Student: The target is an ArsR family transcriptional regulator from Pseudomonadota, and the binder is an antibody Fv.

Target: MVKFEDSRLDRTFSALSDPTRRALLARLQEQDGLSISTLAQPFAMSLPAVMKHLDVLSDAGLITRVKTGRVVSCRLNADPMEEAMGWLARYQQFWSQRLDALEAMLNEGHGEVRPDEGPKGGADRR

Starting design: VH: EVQLVESGGGLVQPGGSLRLSCAASGFTFSKYAMTWVRQAPGKGLEWVSVISIVGNTNYADSVKGRFTISRHNSKNTLFLQMNSLRAEDTAVYYCARTNDRTFSLVWGQGTTVTVSS VL: DIQMTQSPSSLSASVGDRVTITCRASQSIDDYLNWYQQKPGKAPKLLIFAASSLHTGAPSRFSGSGSGTDFTLTISSLQPEDFATYYCQQSYDHAALTFGQGTKLEIK

Computed backbone of the complex, before any changes:
């Protein structure tokens, strides 16, 4: 089997393709450093089931686990998301034109908008 | 503060169906797992069902296959659909929210279901 | 599911007595154990969480102890308002939030 050079990128997208794993990451985004027990509480799952999800996230580099005494805490690591976002940015042009068209229509019909107070689209149109 | 108000209880014949509702307020409903707990007259508390923030569910063996827990996050409402009701399902049904810090339950006031001929 | 067994199922005591109620889990649940008080016609109220942490507003005469499989709720000096039923509840398995069968405390 031929190995892909972006096996890390594949693991990132695979890890993000599950609603439970995305919700786990969102919870850590709001409250980083939660214990596994506290992180898992609202997911109503057995501990083995939660650990499988955390293993997938950890293998993708999206979380790290830190042991302090008997307590294992989870911390968010967004670095793999930056790589995934970079890949997605190749396709940004396909929806940026829609935002520019909307901005032009709003500016044409509503008079002057201060360049520094308008949507970011004003700067992008340049 | 946190309020959980159950409704939809009543008298129903064996084999019948009933849908309980729980209206939630005073907290961000979508961020908490929700639970039903029941108590038969003169008996103890029995956990019935749980639903997670991502929609995963689990049930006590005594109700599995007959009861369905669900939630509408946009309406701040928890539901329990109860089918094929039996006399032993007669109970006060409590809606409860988990506390993600203490892992304890915050309780509603309960709604009474009576399954009788 | 984790089975929770309370003992005794009922007891009678006088005001001022020291009362002890026990709860045993079918497997280790570390300290993930809550105690509730329930009076007739009312929803349960939290007394103790994390086996030994007193809930805000619960009277200081209530204490909890234990870890693993064996847990104890103690009332150091029983008051008339403590006439109620007490339940332990494990919070270790988030998928099945099981309760003990309850202990009915009656005042002589």
């Amino acid at each position: 089997m031929v190995k892909f050079e972006d096996s890390r990128l594949d693991r990132t997208f695979s890890a993000l393709s599950d609603p439970t794993r995305r919700a786990l990451l969102a919870r850590l985004q709001e409250q980083d450093g939660l214990s596994i027990s506290t992180l898992a509480q609202p997911f109503a799952m057995s501990l083995p089931a939660v650990m499988k999800h955390l293993d997938v996230l950890s293998d993708a580099g999206l979380i790290t686990r830190v042991k302090t005494g008997r307590v294992v805490s989870c911390r968010l690591n967004a670095d793999p998301m930056e790589e995934a976002m970079g890949w997605l940015a190749r396709y940004q042009q396909f929806w940026s034109q829609r935002l520019d068209a909307l901005e032009a229509m709003l500016n044409e019909g509503h008079g002057e908008v201060r360049p520094d107070e308008g949507p970011k689209g004003g700067a992008d149109r340049r | 503060e946190v309020q959980l108000v159950e409704s939809g209880g009543g008298l129903v014949q064996p084999g019948g169906s009933l849908r309980l509702s729980c209206a939630a307020s005073g907290f961000t409903f979508s961020k908490y797992a929700m639970t039903w707990v029941r108590q038969a007259p003169g008996k103890g508390l029995e956990w019935v069902s749980v639903i997670s923030i991502v929609g995963n569910t689990n049930y006590a063996d005594s109700v599995k296959g007959r009861f369905t827990i669900s939630r509408h996050n946009s309406k701040n409402t928890l539901f329990l659909q109860m089918n094929s009701l039996r006399a032993e399902d007669t109970a006060v049904y409590y809606c409860a929210r988990t506390n993600d810090r203490t892992f304890s339950l915050v309780w509603g006031q309960g709604t009474t279901v009576t399954v009788s001929s | 599911d984790i089975q929770m067994t309370q003992s005794p199922s009922s007891l009678s005591a006088s005001v001022g007595d020291r009362v002890t109620i026990t709860c045993r889990a079918s497997q280790s649940i570390d300290d993930y154990l809550n105690w509730y008080q329930q009076k007739p016609g009312k929803a349960p109220k939290l007394l103790i969480f994390a086996a030994s942490s007193l809930h805000t507003g619960a009277p200081s005469r209530f204490s909890g102890s234990g870890s693993g499989t064996d847990f104890t709720l103690t009332i150091s000096s029983l008051q008339p308002e403590d006439f109620a039923t007490y339940y332990c509840q494990q919070s270790y398995d988030h998928a099945a939030l099981t309760f003990g069968q309850g202990t009915k405390l009656e005042i002589k």

How does it sit?

Tutor: Every structure and outcome here comes from computer prediction, with nothing measured. Numbering runs sequentially along each chain; HC and LC mark the antibody's heavy and light chains, and unmarked residues are the target's. The antibody's loops gather around a target loop containing Pro42, Phe43, Ala44 and Met45, and reach the adjoining helix at Ser37, Thr38 and Gln41.

Student: What does the mutant HC S52W/F103L do?

Tutor: HC Ser52 rests against Phe43 and Ala44, and HC Phe103 against Ser37, Thr38 and Gln41. The predicted effect is strongly negative, leaving no reliable placement. Tryptophan may crowd the loop, though either mutation could be responsible.

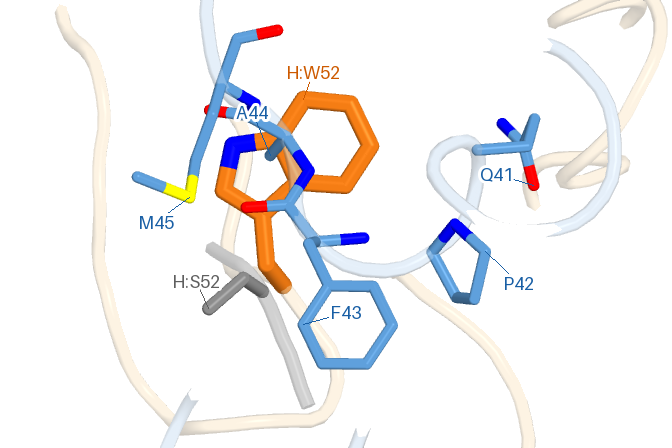
HC S52W overlaid on the parent's pose near Phe43 and Ala44, with the old side chain gray, the new orange and target residues blue. Only one of the repeated predictions is pictured each time, with dashes for its possible hydrogen bonds; the text counts only contacts that most of the models share.

Student: And HC T98G/D100S?

Tutor: HC Thr98 hydrogen-bonds to Gln41, and HC Asp100 forms a salt bridge with Arg27. The modelled interaction gets much weaker, and the arrangement is uncertain. Losing both polar contacts, or loosening the loop with glycine, could explain it.

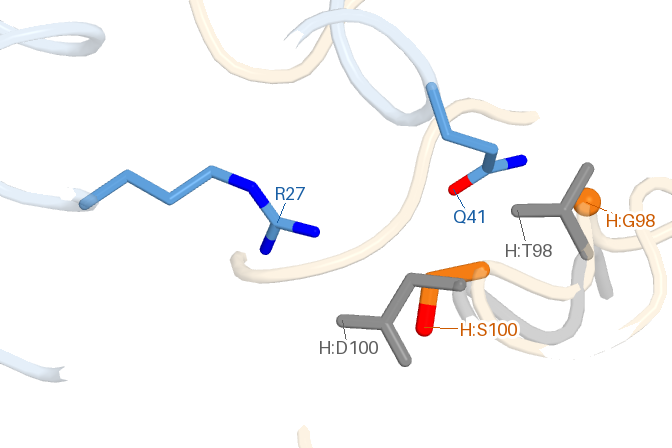
HC T98G/D100S with Arg27 and Gln41.

Student: What about HC F103N/LC Y92I?

Tutor: HC Phe103 covers Ser37, Thr38 and Gln41, while LC Tyr92 grazes Leu47. The pair is predicted to boost binding and becomes the parent sequence. HC Asn103 hydrogen-bonds to Gln41; LC Ile92 makes no consistent contact. The HC Thr98 hydrogen bond, the HC Asp100 salt bridge and HC Val54's packing against Phe43 disappear. An amide plausibly suits this polar patch, but neither mutation can be credited alone.

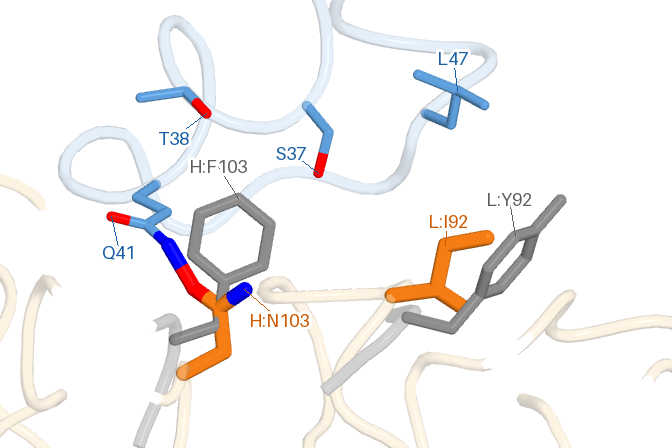
HC F103N/LC Y92I with Ser37, Thr38, Gln41 and Leu47.

Student: How does HC K31L fare?

Tutor: HC Lys31, initially salt-bridged to Glu30, now only brushes Glu30 and Pro42. Predicted binding is about unchanged, so the parent stays. Leucine skims Pro42, and LC Ile92 settles against Leu47. The charge seems dispensable in this parent.

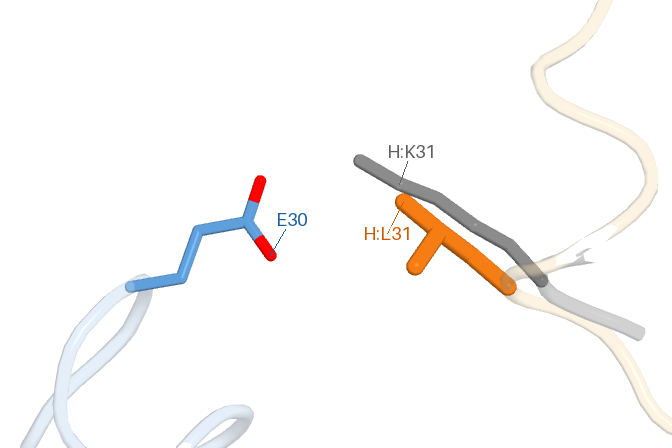
HC K31L with Glu30.

Student: What happens with LC Y32M/D93L?

Tutor: LC Tyr32 leans on Ser37, and LC Asp93 on Ser46. This is predicted to diminish binding sharply, with no dependable pose. Both serines lose a polar neighbour, which may be the cost.

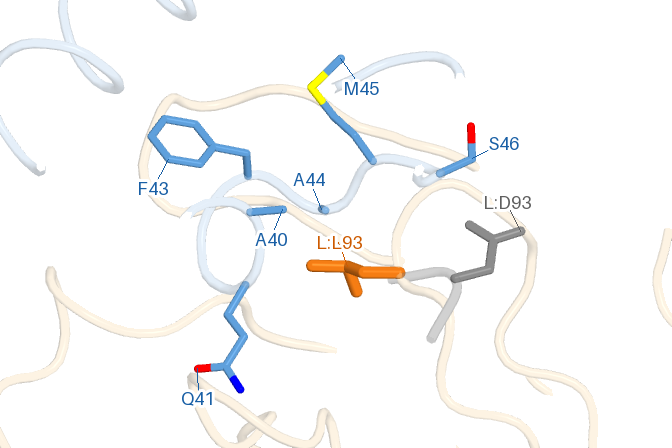
LC D93L overlaid on the parent's pose near Met45 and Ser46.

Student: And HC V54A/N103T?

Tutor: HC Val54 lightly meets Pro19, Thr20, Ala23 and Phe43; HC Asn103 hydrogen-bonds to Gln41. The modelled interaction gets far weaker, and the docking is unresolved. Alanine offers less nonpolar surface, and threonine may not reach Gln41.

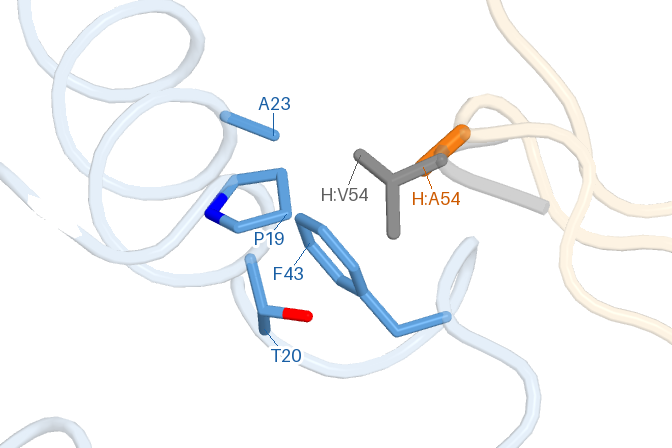
HC V54A with Pro19, Thr20, Ala23 and Phe43.

Student: What of HC S52V/LC Y32H?

Tutor: HC Ser52 contacts Phe43, and LC Tyr32 contacts Ser37. The predicted effect is large and negative, without a trustworthy pose. Branched valine may fit poorly against the loop, or histidine may not replace tyrosine's larger ring.

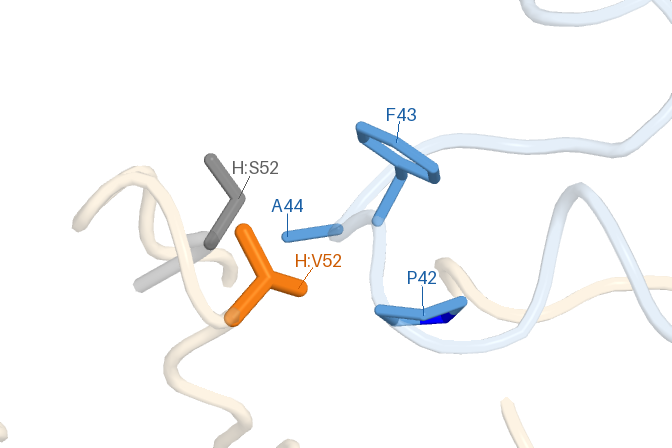
HC S52V with Pro42, Phe43 and Ala44.

Student: How about LC D93S/H94P?

Tutor: LC Asp93 sits against Ser46, and LC His94 against Gln41. The modelled interaction gets weaker, and the placement is unclear. Proline restricts the backbone and removes its NH, perhaps disturbing this loop, though serine may contribute.

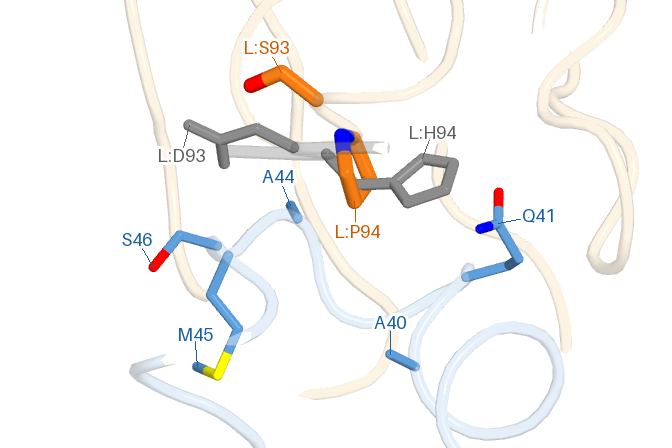
LC D93S/H94P with Gln41, Met45 and Ser46.

Student: And LC D93N/H94L?

Tutor: These replace the same neighbours of Ser46 and Gln41. The predicted effect is roughly neutral, and the parent stays. LC Asn93 brushes Met45 and Ser46, LC Leu94 lies against Gln41 and Ala44, and LC Tyr32 loses Ser37. Apparently neither the charge nor the histidine ring is essential.

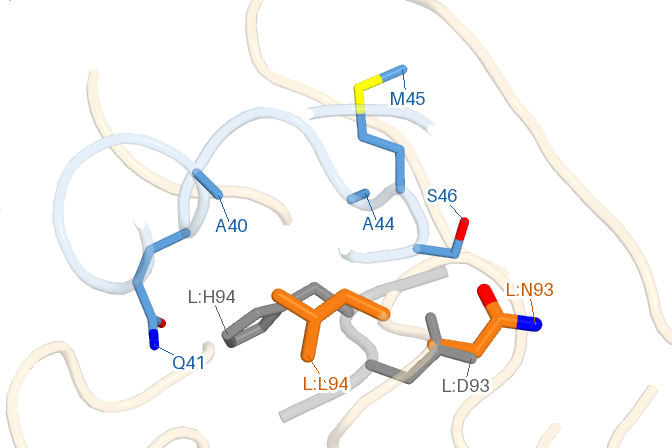
LC D93N/H94L with Gln41, Ala44, Met45 and Ser46.

Student: What does HC V50Y/LC A95R do?

Tutor: HC Val50 touches Ala44, and LC Ala95 touches Met45 and Ser46. The mutant is predicted to diminish binding greatly, and no convincing complex emerges. Both replacements are much larger, so crowding is plausible.

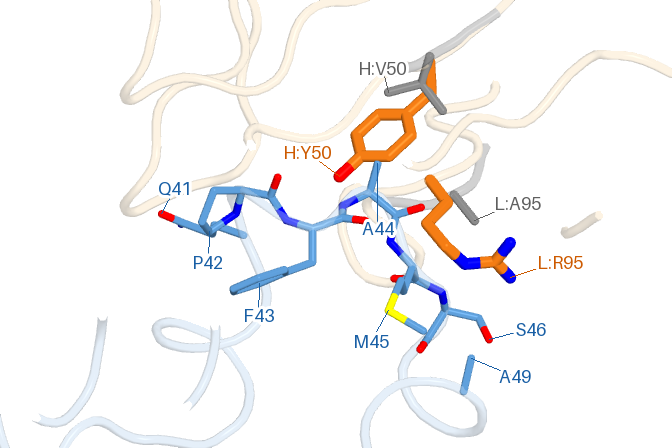
HC V50Y/LC A95R overlaid on the parent's pose near Ala44, Met45 and Ser46.

Student: And HC A33P/S52L?

Tutor: HC Ala33 meets Pro42, and HC Ser52 meets Phe43. The modelled interaction gets much weaker, with no settled orientation. Proline could distort its loop, or leucine could be too bulky and nonpolar here.

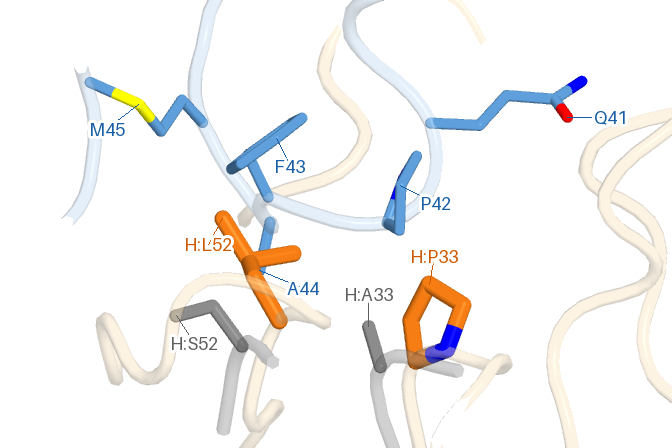
HC A33P/S52L overlaid on the parent's pose near Pro42 and Phe43.

Student: What about HC S52D?

Tutor: It replaces that same serine beside Phe43. The predicted effect is positive, and the mutation joins the parent sequence. Aspartate contacts Phe43 and Ala44 and hydrogen-bonds to Ala44's backbone. HC Asp100 and LC His94 gain hydrogen bonds with Gln41, and HC Asn103 nestles against it. A compact hydrogen-bond acceptor probably suits the exposed backbone, an option tryptophan, valine and leucine side chains lack.

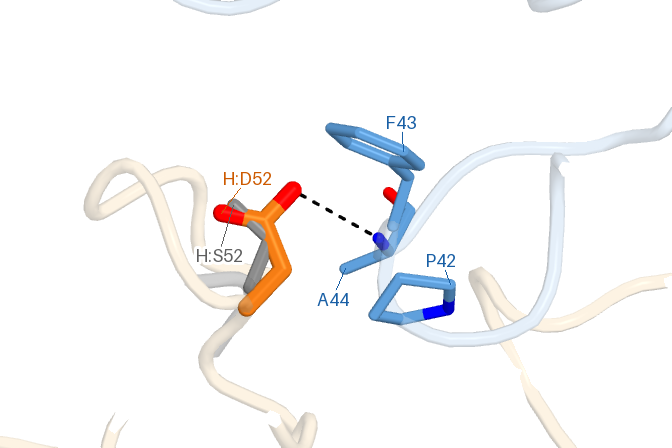
HC S52D with Pro42, Phe43 and Ala44.

Student: How does LC A95L fare?

Tutor: LC Ala95 rests on Met45. The predicted effect is strongly negative, and the pose becomes unreliable. Since this mutation comes alone and keeps the position nonpolar, size is the likely problem, consistent with the arginine mutant.

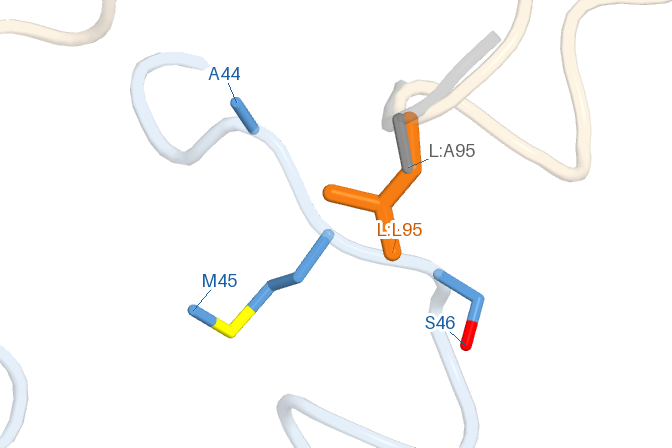
LC A95L overlaid on the parent's pose near Ala44, Met45 and Ser46.

Student: And HC D52V/LC A95I?

Tutor: HC Asp52 contacts Phe43 and bonds to Ala44's backbone; LC Ala95 touches Met45. This is predicted to diminish binding severely, leaving the arrangement uncertain. Valine cannot keep that bond and isoleucine adds bulk, so both may hurt.

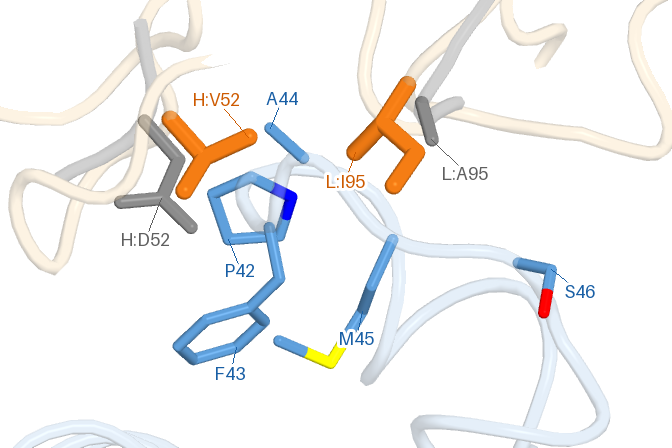
HC D52V/LC A95I overlaid on the parent's pose near Phe43, Ala44 and Met45.

Student: What happens with HC V54L/LC H94N?

Tutor: HC Val54 now lies against Pro19 and Thr20, while LC His94 touches Gln41 and bonds to its backbone. The modelled interaction gets stronger, making this the parent sequence. HC Leu54 additionally reaches Ala23 and Phe43, and LC Asn94 forms a backbone-to-backbone hydrogen bond with Met45. LC Asp31 gains a salt bridge with Arg70, and LC Ile92 contacts Leu47. Fuller nonpolar packing and backbone pairing may both help; their shares cannot be separated.

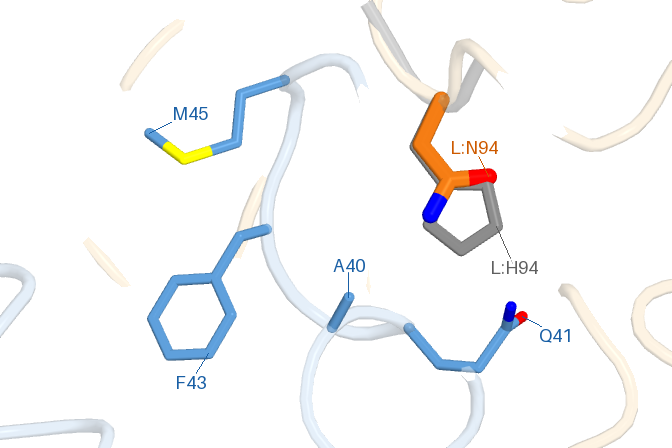
LC H94N with Gln41, Phe43 and Met45.

Student: And HC K31N/LC D93L?

Tutor: In this parent, HC Lys31 forms a salt bridge with Glu30, and LC Asp93 touches Ser46 and hydrogen-bonds to its backbone. The predicted effect is strongly negative, with no credible pose. Leucine at LC position 93 appears in both this and an earlier much weaker mutant, making it a suspect, but the lost salt bridge could matter too.

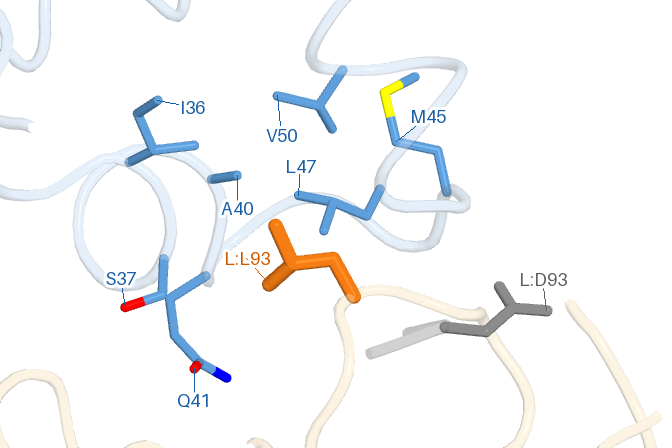
LC D93L with Gln41, Met45 and Leu47.

Student: Which design is best overall?

Tutor: The one carrying HC S52D/V54L/F103N and LC Y92I/H94N. Its predicted binding is far stronger than the starting design's, with moderate confidence in the interface.

Final design: VH: EVQLVESGGGLVQPGGSLRLSCAASGFTFSKYAMTWVRQAPGKGLEWVSVIDILGNTNYADSVKGRFTISRHNSKNTLFLQMNSLRAEDTAVYYCARTNDRTNSLVWGQGTTVTVSS VL: DIQMTQSPSSLSASVGDRVTITCRASQSIDDYLNWYQQKPGKAPKLLIFAASSLHTGAPSRFSGSGSGTDFTLTISSLQPEDFATYYCQQSIDNAALTFGQGTKLEIK

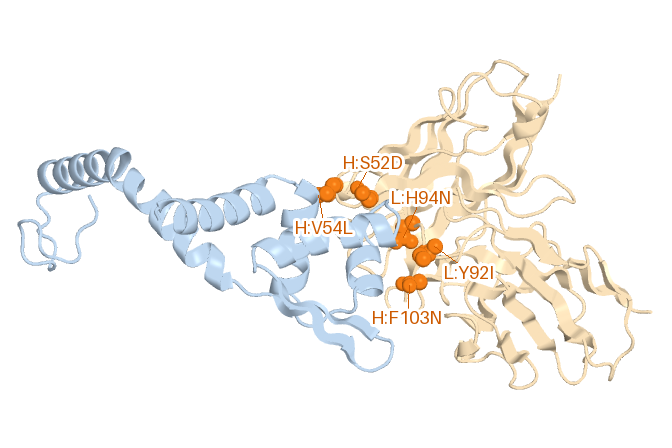
The whole final complex, with the target pale blue, the binder pale orange and side chains differing from the start as orange spheres.

Student: What does this target want from a binder?

Tutor: The predictions favor a close fit along Gln41 to Leu47, with many hydrogen bonds to the target's backbone. HC Ile53 pairs its backbone with Pro42, LC Asn94 with Met45 and LC Ile92 with Leu47.

The clearest side-chain preferences, each seen in a single mutation, are aspartate at HC position 52, bonding to Ala44, and a small alanine at LC position 95, beside Met45. Paired mutations suggest an amide at HC position 103 for Gln41, leucine at HC position 54 for the patch around Ala23 and Phe43, and aspartate or asparagine at LC position 93 near Ser46. HC Ala33, HC Val50 and LC Tyr32 seem worth keeping, while HC Lys31 and LC Asp31 add salt bridges to Glu30 and Arg70.

The predictions disfavor extra bulk at LC position 95 and, less certainly, hydrophobic residues at HC position 52, leucine at LC position 93, and proline at HC position 33 or LC position 94.